Student: The target is a PA2169 family four-helix-bundle protein, with this sequence: MNNEEIITALNHLIEICKDGEYGFNECARHTSTSGLSQVLQLRAVASQRAADELQALVQEHGGTPERHGSLIGAVHRGWVTVRSGLSSNDDLAMLEECERGEDRAEREYGKALGLELPEPVREVVIRQYESLISHHDQIRSLRDMRKAA

The starting nanobody, numbered sequentially along its chain, is: EVQLVESGGGLVQPGGSLRLSCAASGVTSSSSIMGWFRQAPGKGREFVATHVLRSSSTRTNYADSVKGRFTISRDNAGNSVYLQMNSLRAEDTAVYYCLFFSRSSGGGYAKAAYWGQGTQVTVSS

Modelled complex:
């Protein structure tokens, strides 16, 4: 791949990470369960740090890093929390929205793995993908526990 | 040392079916990513599907263009991945490549990225 193609791929993943940062923060604000809120806030920080790392790679390849998610002036539909429809006791609906957002992120990272990325870039993408899968498993487990309750 | 052997390509009429296979040797079953990508003439390599094997769970992802028509699966040992392709269309004509990733214990995280040589799928009347 040439540098322009690499920058485009990285900027797409940056958008995904920035959407996740926003989405997890919004989910954290809408749960009354402090332990769950804390887990979601930590996931938002992890998404921010993932974006920072990818932005540095864009700069190393001579590009202008994406600074924002796809949510320019509006809430992204895959991460939209229905604030008026969600109560403090609707943690299951919250977790389902978080899982939907992580499903999208997992798909987009999966797509990126098939690109002919330079080895240093691919190492970062795979590491972030594995971390994403681990966090997604955690969210799914929490959702499943609340379904059983 | 991972080695990939692809098979199952061929000529098929529109609306027909094919099943692609990719056998991987040297694979550990604890955590791995296998998938299919394709390349049509004059185009870049395109994502088709991935199958992520974890200890007690699996994940599959599909390109929008193949969702509902193609199914990725893996055998019980996790060493072979399959792509069942139904309702084939002319735009599915491409060389299909198997992809495999595993973690390297001694190298970088992505050092063990492997591609097969490809198998041709031609959808033509």
């Amino acid at each position: 791949m040439n540098n322009e193609e690499i920058i485009t791929a990285l900027n797409h993943l940056i958008e995904i990470c920035k959407d996740g940062e926003y989405g997890f923060n919004e989910c954290a604000r809408h749960t009354s369960t402090s332990g769950l809120s804390q887990v979601l806030q930590l996931r938002a920080v992890a998404s921010q740090r993932a974006a920072d790392e990818l932005q540095a790679l864009v700069q190393e390849h001579g590009g202008t890093p994406e600074r924002h998610g796809s949510l320019i002036g509006a809430v992204h539909r895959g991460w939209v929390t229905v604030r008026s429809g969600l109560s403090s006791n609707d943690d299951l609906a919250m977790l389902e929205e978080c899982e939907r957002g992580e499903d999208r992120a997992e798909r987009e990272y999966g797509k990126a793995l098939g690109l002919e990325l330079p080895e240093p870039v691919r190492e970062v993408v795979i590491r972030q993908y594995e971390s994403l899968i681990s966090h997604h498993d955690q969210i799914r487990s929490l959702r499943d526990m609340r379904k059983a309750a | 040392e991972v080695q990939l052997v692809e098979s199952g390509g061929g000529l098929v009429q529109p609306g027909g079916s094919l099943r692609l296979s990719c056998a991987a040797s040297g694979v550990t079953s604890s955590s791995s990513i296998m998938g299919w990508f394709r390349q049509a003439p004059g185009k870049g390599r395109e994502f088709v599907a991935t199958h992520v094997l974890r200890s007690s769970s699996t994940r599959t992802n599909y390109a929008d263009s193949v969702k509902g028509r193609f199914t990725i699966s893996r055998d019980n040992a996790g060493n072979s991945v399959y792509l069942q392709m139904n309702s084939l269309r002319a735009e599915d004509t491409a060389v299909y490549y198997c992809l495999f990733f595993s973690r390297s214990s001694g190298g970088g995280y992505a050092k063990a990225a492997y591609w097969g040589q490809g198998t041709q799928v031609t959808v033509s009347s």

Tutor: All the structures and binding changes here are computational predictions, and none has been checked by measurement.

Student: The first round is Y109H, in the binder's CDR3. What happens?

Tutor: Predicted affinity decreases, so the starting sequence remains the working design. Y109 rests against target R127, whereas the histidine variant has no reliable pose. The smaller ring may be a poorer partner for arginine.

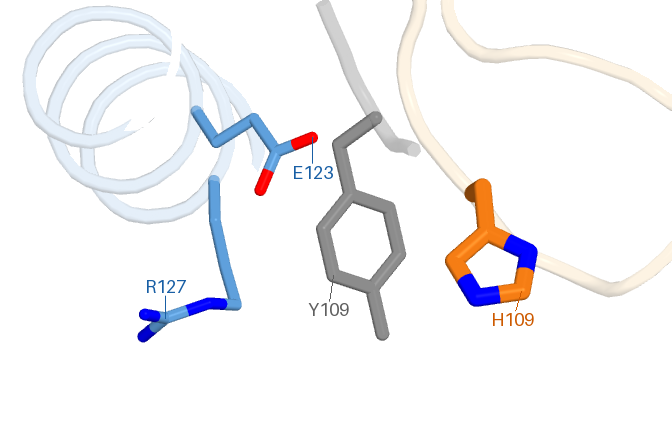
Y109H near target E123 and R127, overlaid on the earlier pose, with the old side chain gray, the new one orange and target residues blue. Only one of the repeated predictions is pictured each time, with dashes for its possible hydrogen bonds; only those that persist from model to model count as bonds in the text.

Student: What about I33T+R103F, in CDR1 and CDR3?

Tutor: The pair is predicted to be beneficial and enters the working design. T33 keeps isoleucine's contact with target Y129 and adds a hydrogen bond to it. Binder position 103 trades a salt bridge with target E130 for packing against Y129 and I133, a patch that plausibly suits an aromatic ring.

The pose also shifts. Among other changes, binder R59 gains contact with target H136, and binder R45 loses its salt bridge to target E116. This round alone cannot divide the credit between the mutations.

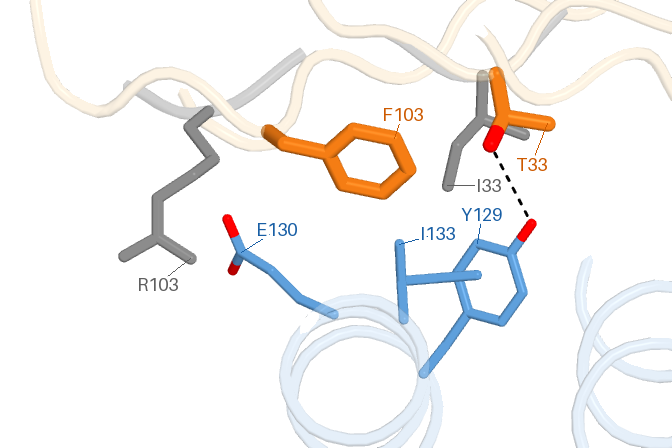
I33T+R103F near target Y129, E130 and I133, with the old binder overlaid on the new pose.

Student: How does R54K+T58N, in CDR2, fare?

Tutor: Predicted binding is weaker, and neither mutation is kept. Lysine still lies against target I133 and D137 but loses arginine's salt bridge to D137. Binder position 58 only grazes target R140 either way, so the lost bridge is the likelier cause.

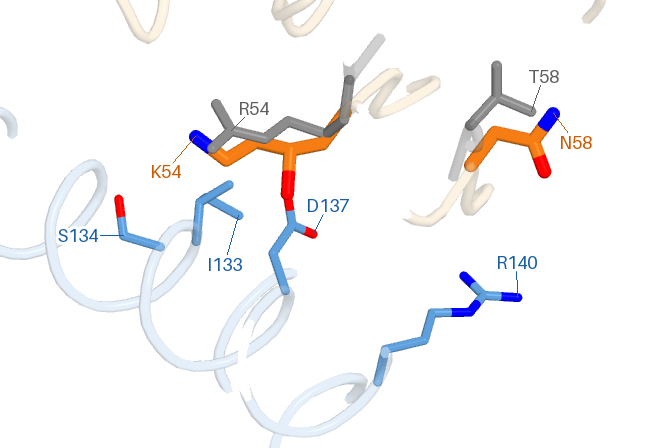
R54K+T58N beside target I133, S134, D137 and R140.

Student: And V52Y+R54N, in the same loop?

Tutor: That is predicted to be very harmful. Binder V52 and R54 both touch target I133, and R54 pairs with target D137. The variant cannot be placed reliably. Tyrosine may crowd the valine's space, and asparagine lacks arginine's reach and charge, so either could be responsible.

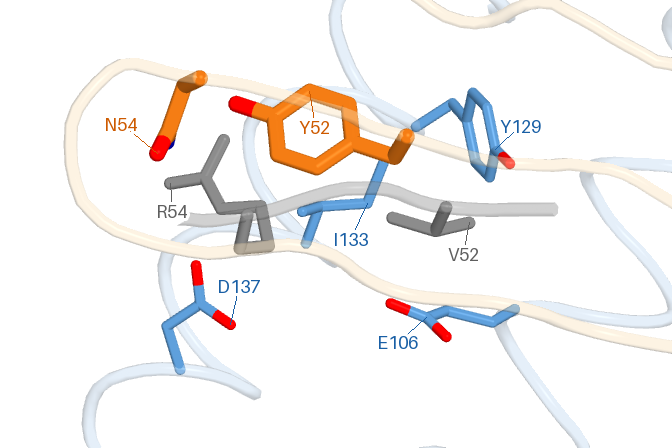
V52Y+R54N with target E106, Y129, I133 and D137.

Student: What does R59Y do, also in CDR2?

Tutor: The modelled interaction gets much weaker. R59 forms salt bridges with target E106 and D137, hydrogen-bonds to H136, and lies against R140 despite their like charges. With tyrosine, no dependable pose emerges. A neutral ring presumably cannot replace a positive charge shared between acidic side chains.

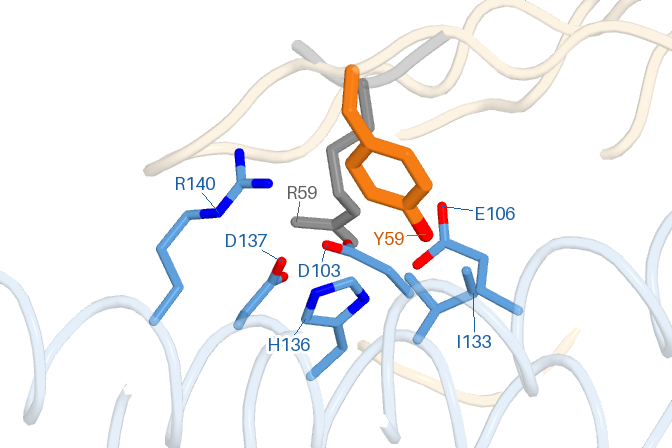
R59Y overlaid on the earlier pose, near target E106, H136, D137 and R140.

Student: Suppose the mutations are R59S+L99E.

Tutor: Predicted affinity decreases sharply, and the binder's placement becomes uncertain. Serine cannot reproduce R59's salt bridges. In CDR3, glutamate puts a charge where L99 lightly brushes the hydrophobic target residue L113. Both changes could hurt.

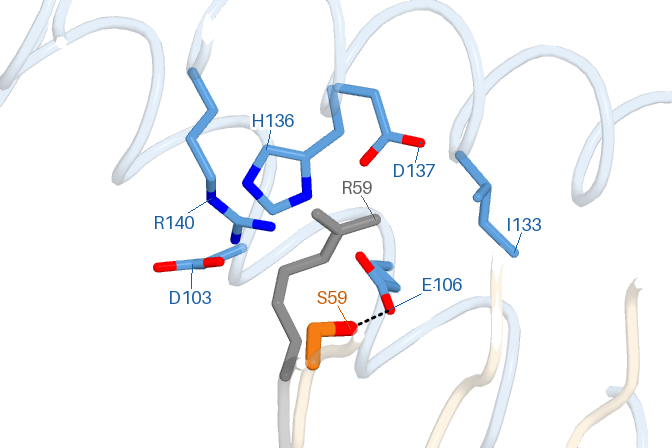
R59S among target E106, H136, D137 and R140.

Student: How about R59L+A113P?

Tutor: It is predicted to be strongly deleterious, with no trustworthy pose. Leucine offers bulk but none of R59's polar bonds. Binder A113 has only a glancing contact with target I126, though proline could distort CDR3. Every replacement of R59 removes its charge and fares badly, which suggests that the charge matters.

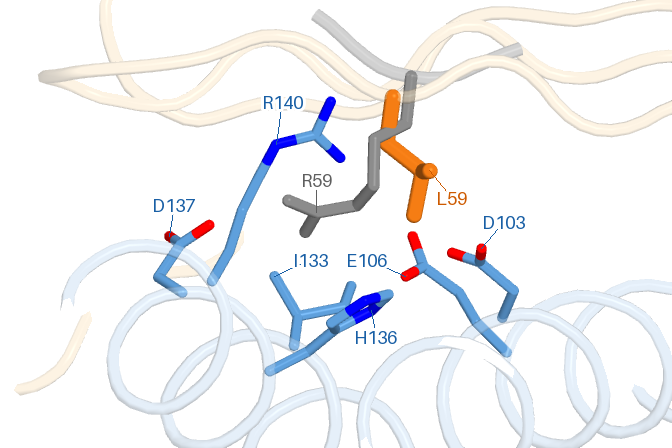
R59L beside target E106, H136, D137 and R140.

Student: What comes of L99P+F101L, both in CDR3?

Tutor: Predicted binding is weaker, so the working design still carries just I33T+R103F. Beforehand, binder F101 lies against target I126, Y129 and E130, and binder L99 skims target L113. Afterwards, neither position holds a steady contact. The pose shifts, with binder T33 moving its hydrogen bond from target Y129 to E130, and binder R54 losing its packing. Proline may disturb the backbone, but this pair doesn't isolate it.

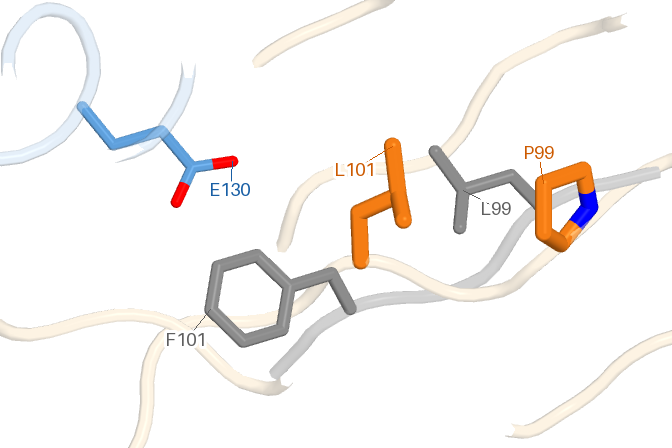
L99P+F101L near target E130, with the old binder overlaid on the new pose.

Student: What does R54K do alone?

Tutor: It is predicted to be harmful. Lysine keeps the contact with target I133 but loses both the packing and the salt bridge at D137. Positive charge alone seems insufficient here, and arginine's longer reach and broad guanidinium group probably fit the aspartate better.

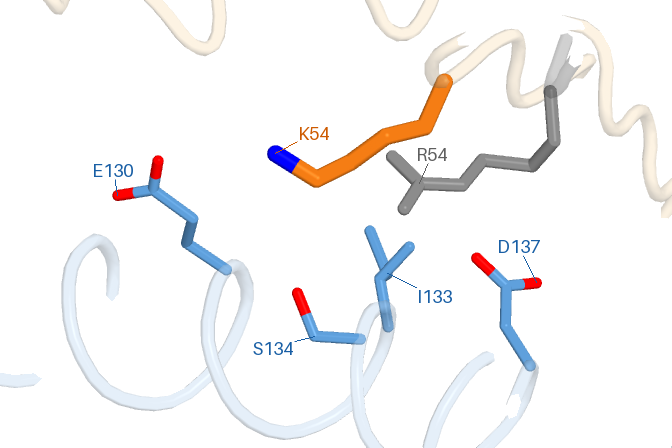
R54K with target E130, I133, S134 and D137.

Student: And F103R, which restores the starting residue?

Tutor: Predicted affinity decreases greatly. The ring that covers target Y129 and I133 is gone, and no convincing pose remains. This variant is the starting design plus I33T, so threonine alone cannot account for the earlier gain. F103 stays.

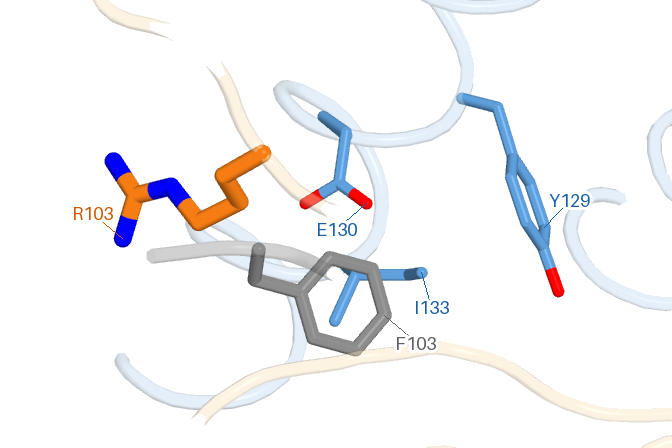
F103R beside target Y129, E130 and I133.

Student: How does F101L fare by itself?

Tutor: The modelled interaction gets stronger, and F101L joins the working design. Leucine retains contact with target I126 and Y129, gives up E130 and picks up L113. A branched aliphatic side chain may fit this hydrophobic patch better than a flat ring. That points to proline, alone or in combination, as the trouble in L99P+F101L.

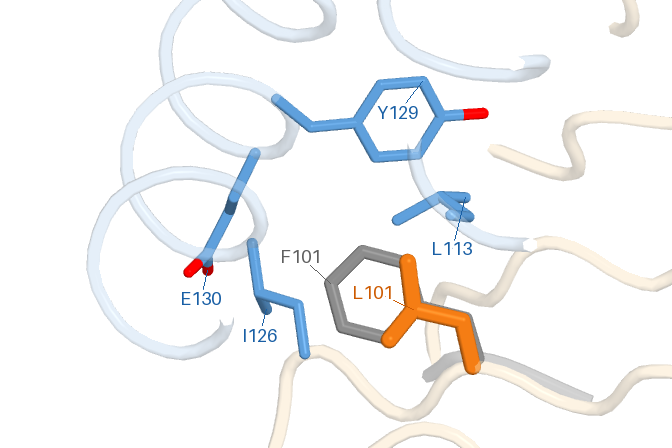
F101L among target L113, I126, Y129 and E130.

Student: What is the prediction for L99K?

Tutor: Predicted binding is far weaker. In the working design, binder L99 now sits against target L113, and the lysine variant has no reliable placement. Putting a charge into a leucine-to-leucine contact is probably costly, which would also fit the round containing L99E.

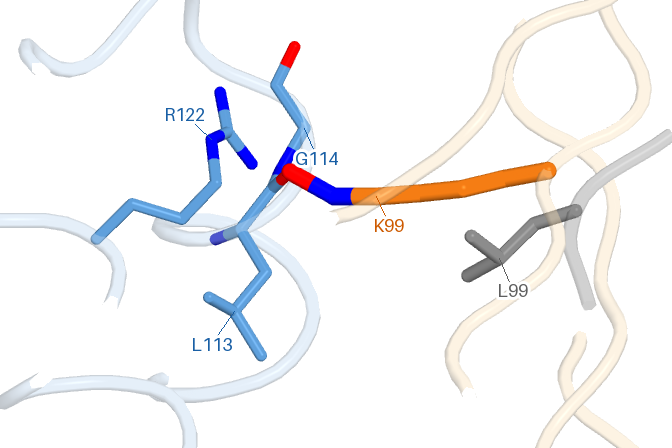
L99K near target L113, G114 and R122.

Student: What about F103L?

Tutor: It is predicted to be very harmful. F103 spans target Y129, E130 and I133, and with leucine the pose becomes uncertain. Being hydrophobic is apparently not enough: the swap that helps at binder position 101 may remove a needed aromatic surface at 103.

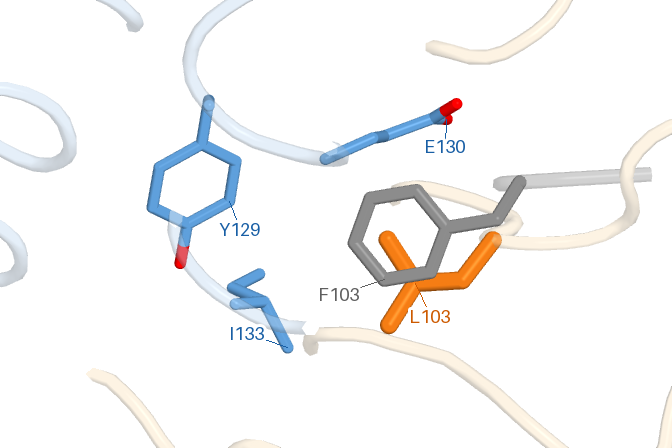
F103L with target Y129, E130 and I133.

Student: How does V52I+F103Q turn out?

Tutor: The modelled interaction gets much weaker, leaving no dependable pose. Binder V52 and F103 both lean on target I133. Isoleucine adds bulk, while glutamine replaces the ring with a polar amide. The other F103 mutations make losing the ring the likelier cause, though V52I cannot be judged separately.

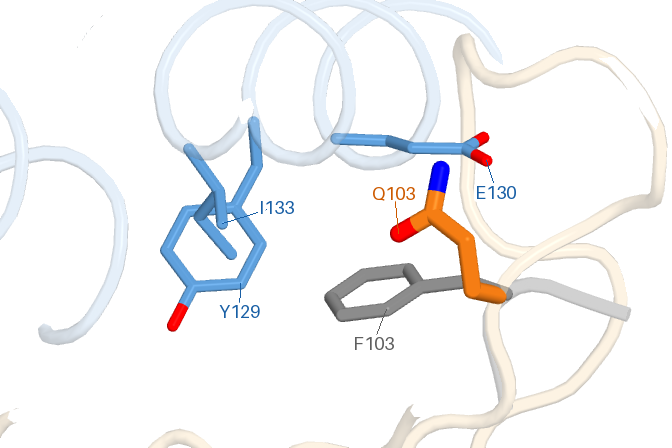
F103Q overlaid on the earlier pose, near target Y129, E130 and I133.

Student: And R54N+S57D, back in CDR2?

Tutor: Predicted affinity decreases steeply. In the working design, R54 contacts target I133, hydrogen-bonds to S134 and forms a salt bridge with D137, which binder S57 just brushes. The variant cannot be positioned with confidence. Removing a positive charge and adding a negative one near that aspartate could turn attraction into repulsion.

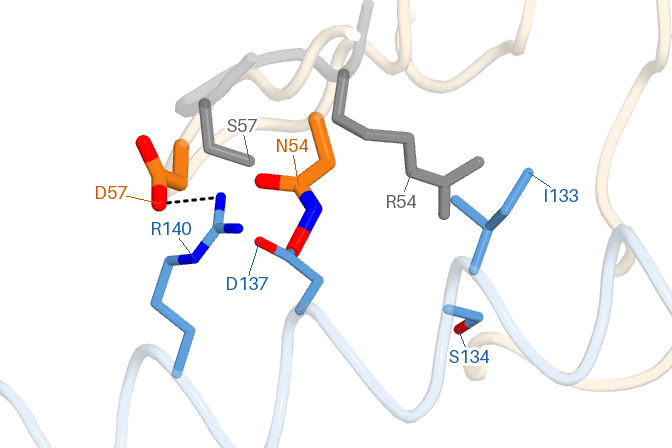
R54N+S57D beside target I133, S134, D137 and R140.

Student: What happens with K111R+A113L, in the binder's CDR3?

Tutor: The pair is predicted to be helpful, and both mutations are carried forward. Arginine keeps lysine's salt bridge to target E130 and adds packing against I126, R127 and E130, despite R127's like charge. Binder L113 settles against target I126, which alanine hardly reaches. Binder S105 also gains a backbone hydrogen bond to target E130. The larger side chains plausibly cover this helix more fully, but neither can be credited alone.

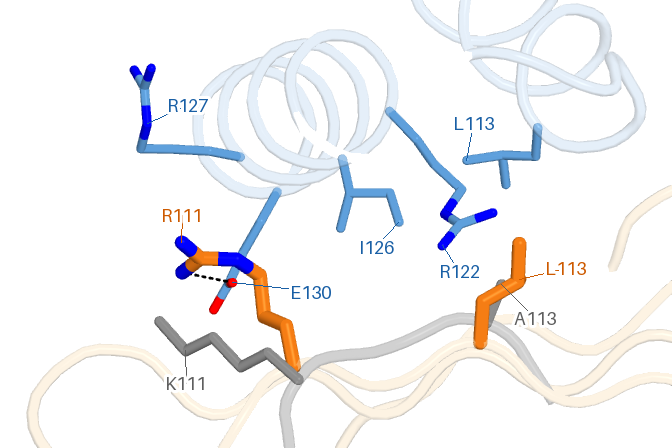
K111R+A113L near target R122, I126, R127 and E130.

Student: How about T33S+S57A?

Tutor: Predicted binding is weaker, so the pair is dropped. Serine keeps the hydrogen bond to target Y129 but loses threonine's packing there, suggesting that the methyl group is useful. Binder position 57 goes from grazing target D137 to grazing R140, and may also contribute.

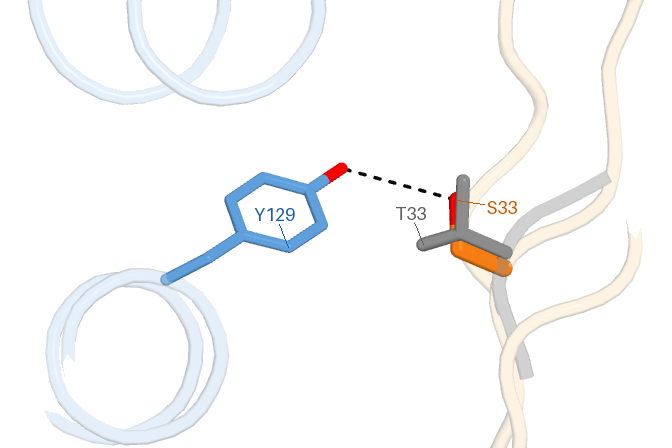
T33S beside target Y129.

Student: Which design comes out best overall?

Tutor: The one carrying I33T+F101L+R103F+K111R+A113L. Its predicted binding is far stronger than the starting design's, and its interface is modelled with confidence. Its sequence is: EVQLVESGGGLVQPGGSLRLSCAASGVTSSSSTMGWFRQAPGKGREFVATHVLRSSSTRTNYADSVKGRFTISRDNAGNSVYLQMNSLRAEDTAVYYCLFLSFSSGGGYARALYWGQGTQVTVSS

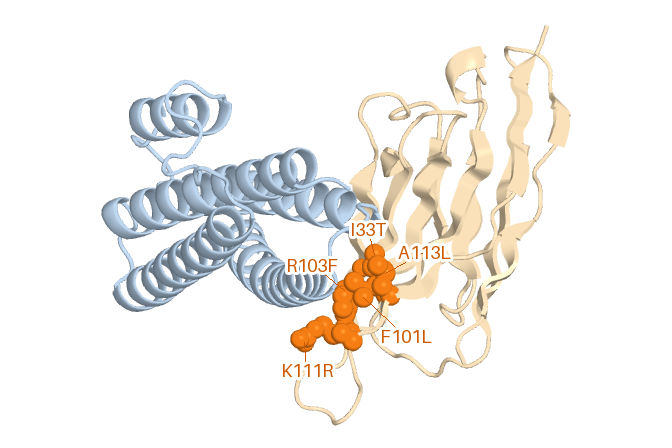
The whole final complex, with the target pale blue, the binder pale orange and side chains that differ from the start as orange spheres.

Student: So what does this target want from a binder?

Tutor: The predictions favor close hydrophobic cover over target L113, I126, Y129 and I133. The binder supplies it with leucines at 99, 101 and 113, valine at 52 and an aromatic ring at 103, while threonine at 33 both touches and hydrogen-bonds to target Y129.

Around that patch, they favor arginines facing acidic residues: binder R54 with target D137, binder R59 with target E106 and D137, and binder R111 with target E130. The support for binder positions 33, 52, 111 and 113 comes only from paired mutations, so it is less direct. The binder's framework adds contacts that no round probes, with F37, F47 and W115 around target K111 and G114, and N61 and D64 at target R107.

In the binder, the predictions argue against replacing R59, exchanging R54 even for lysine, removing the ring at 103, or putting a charge, and probably a proline, at 99.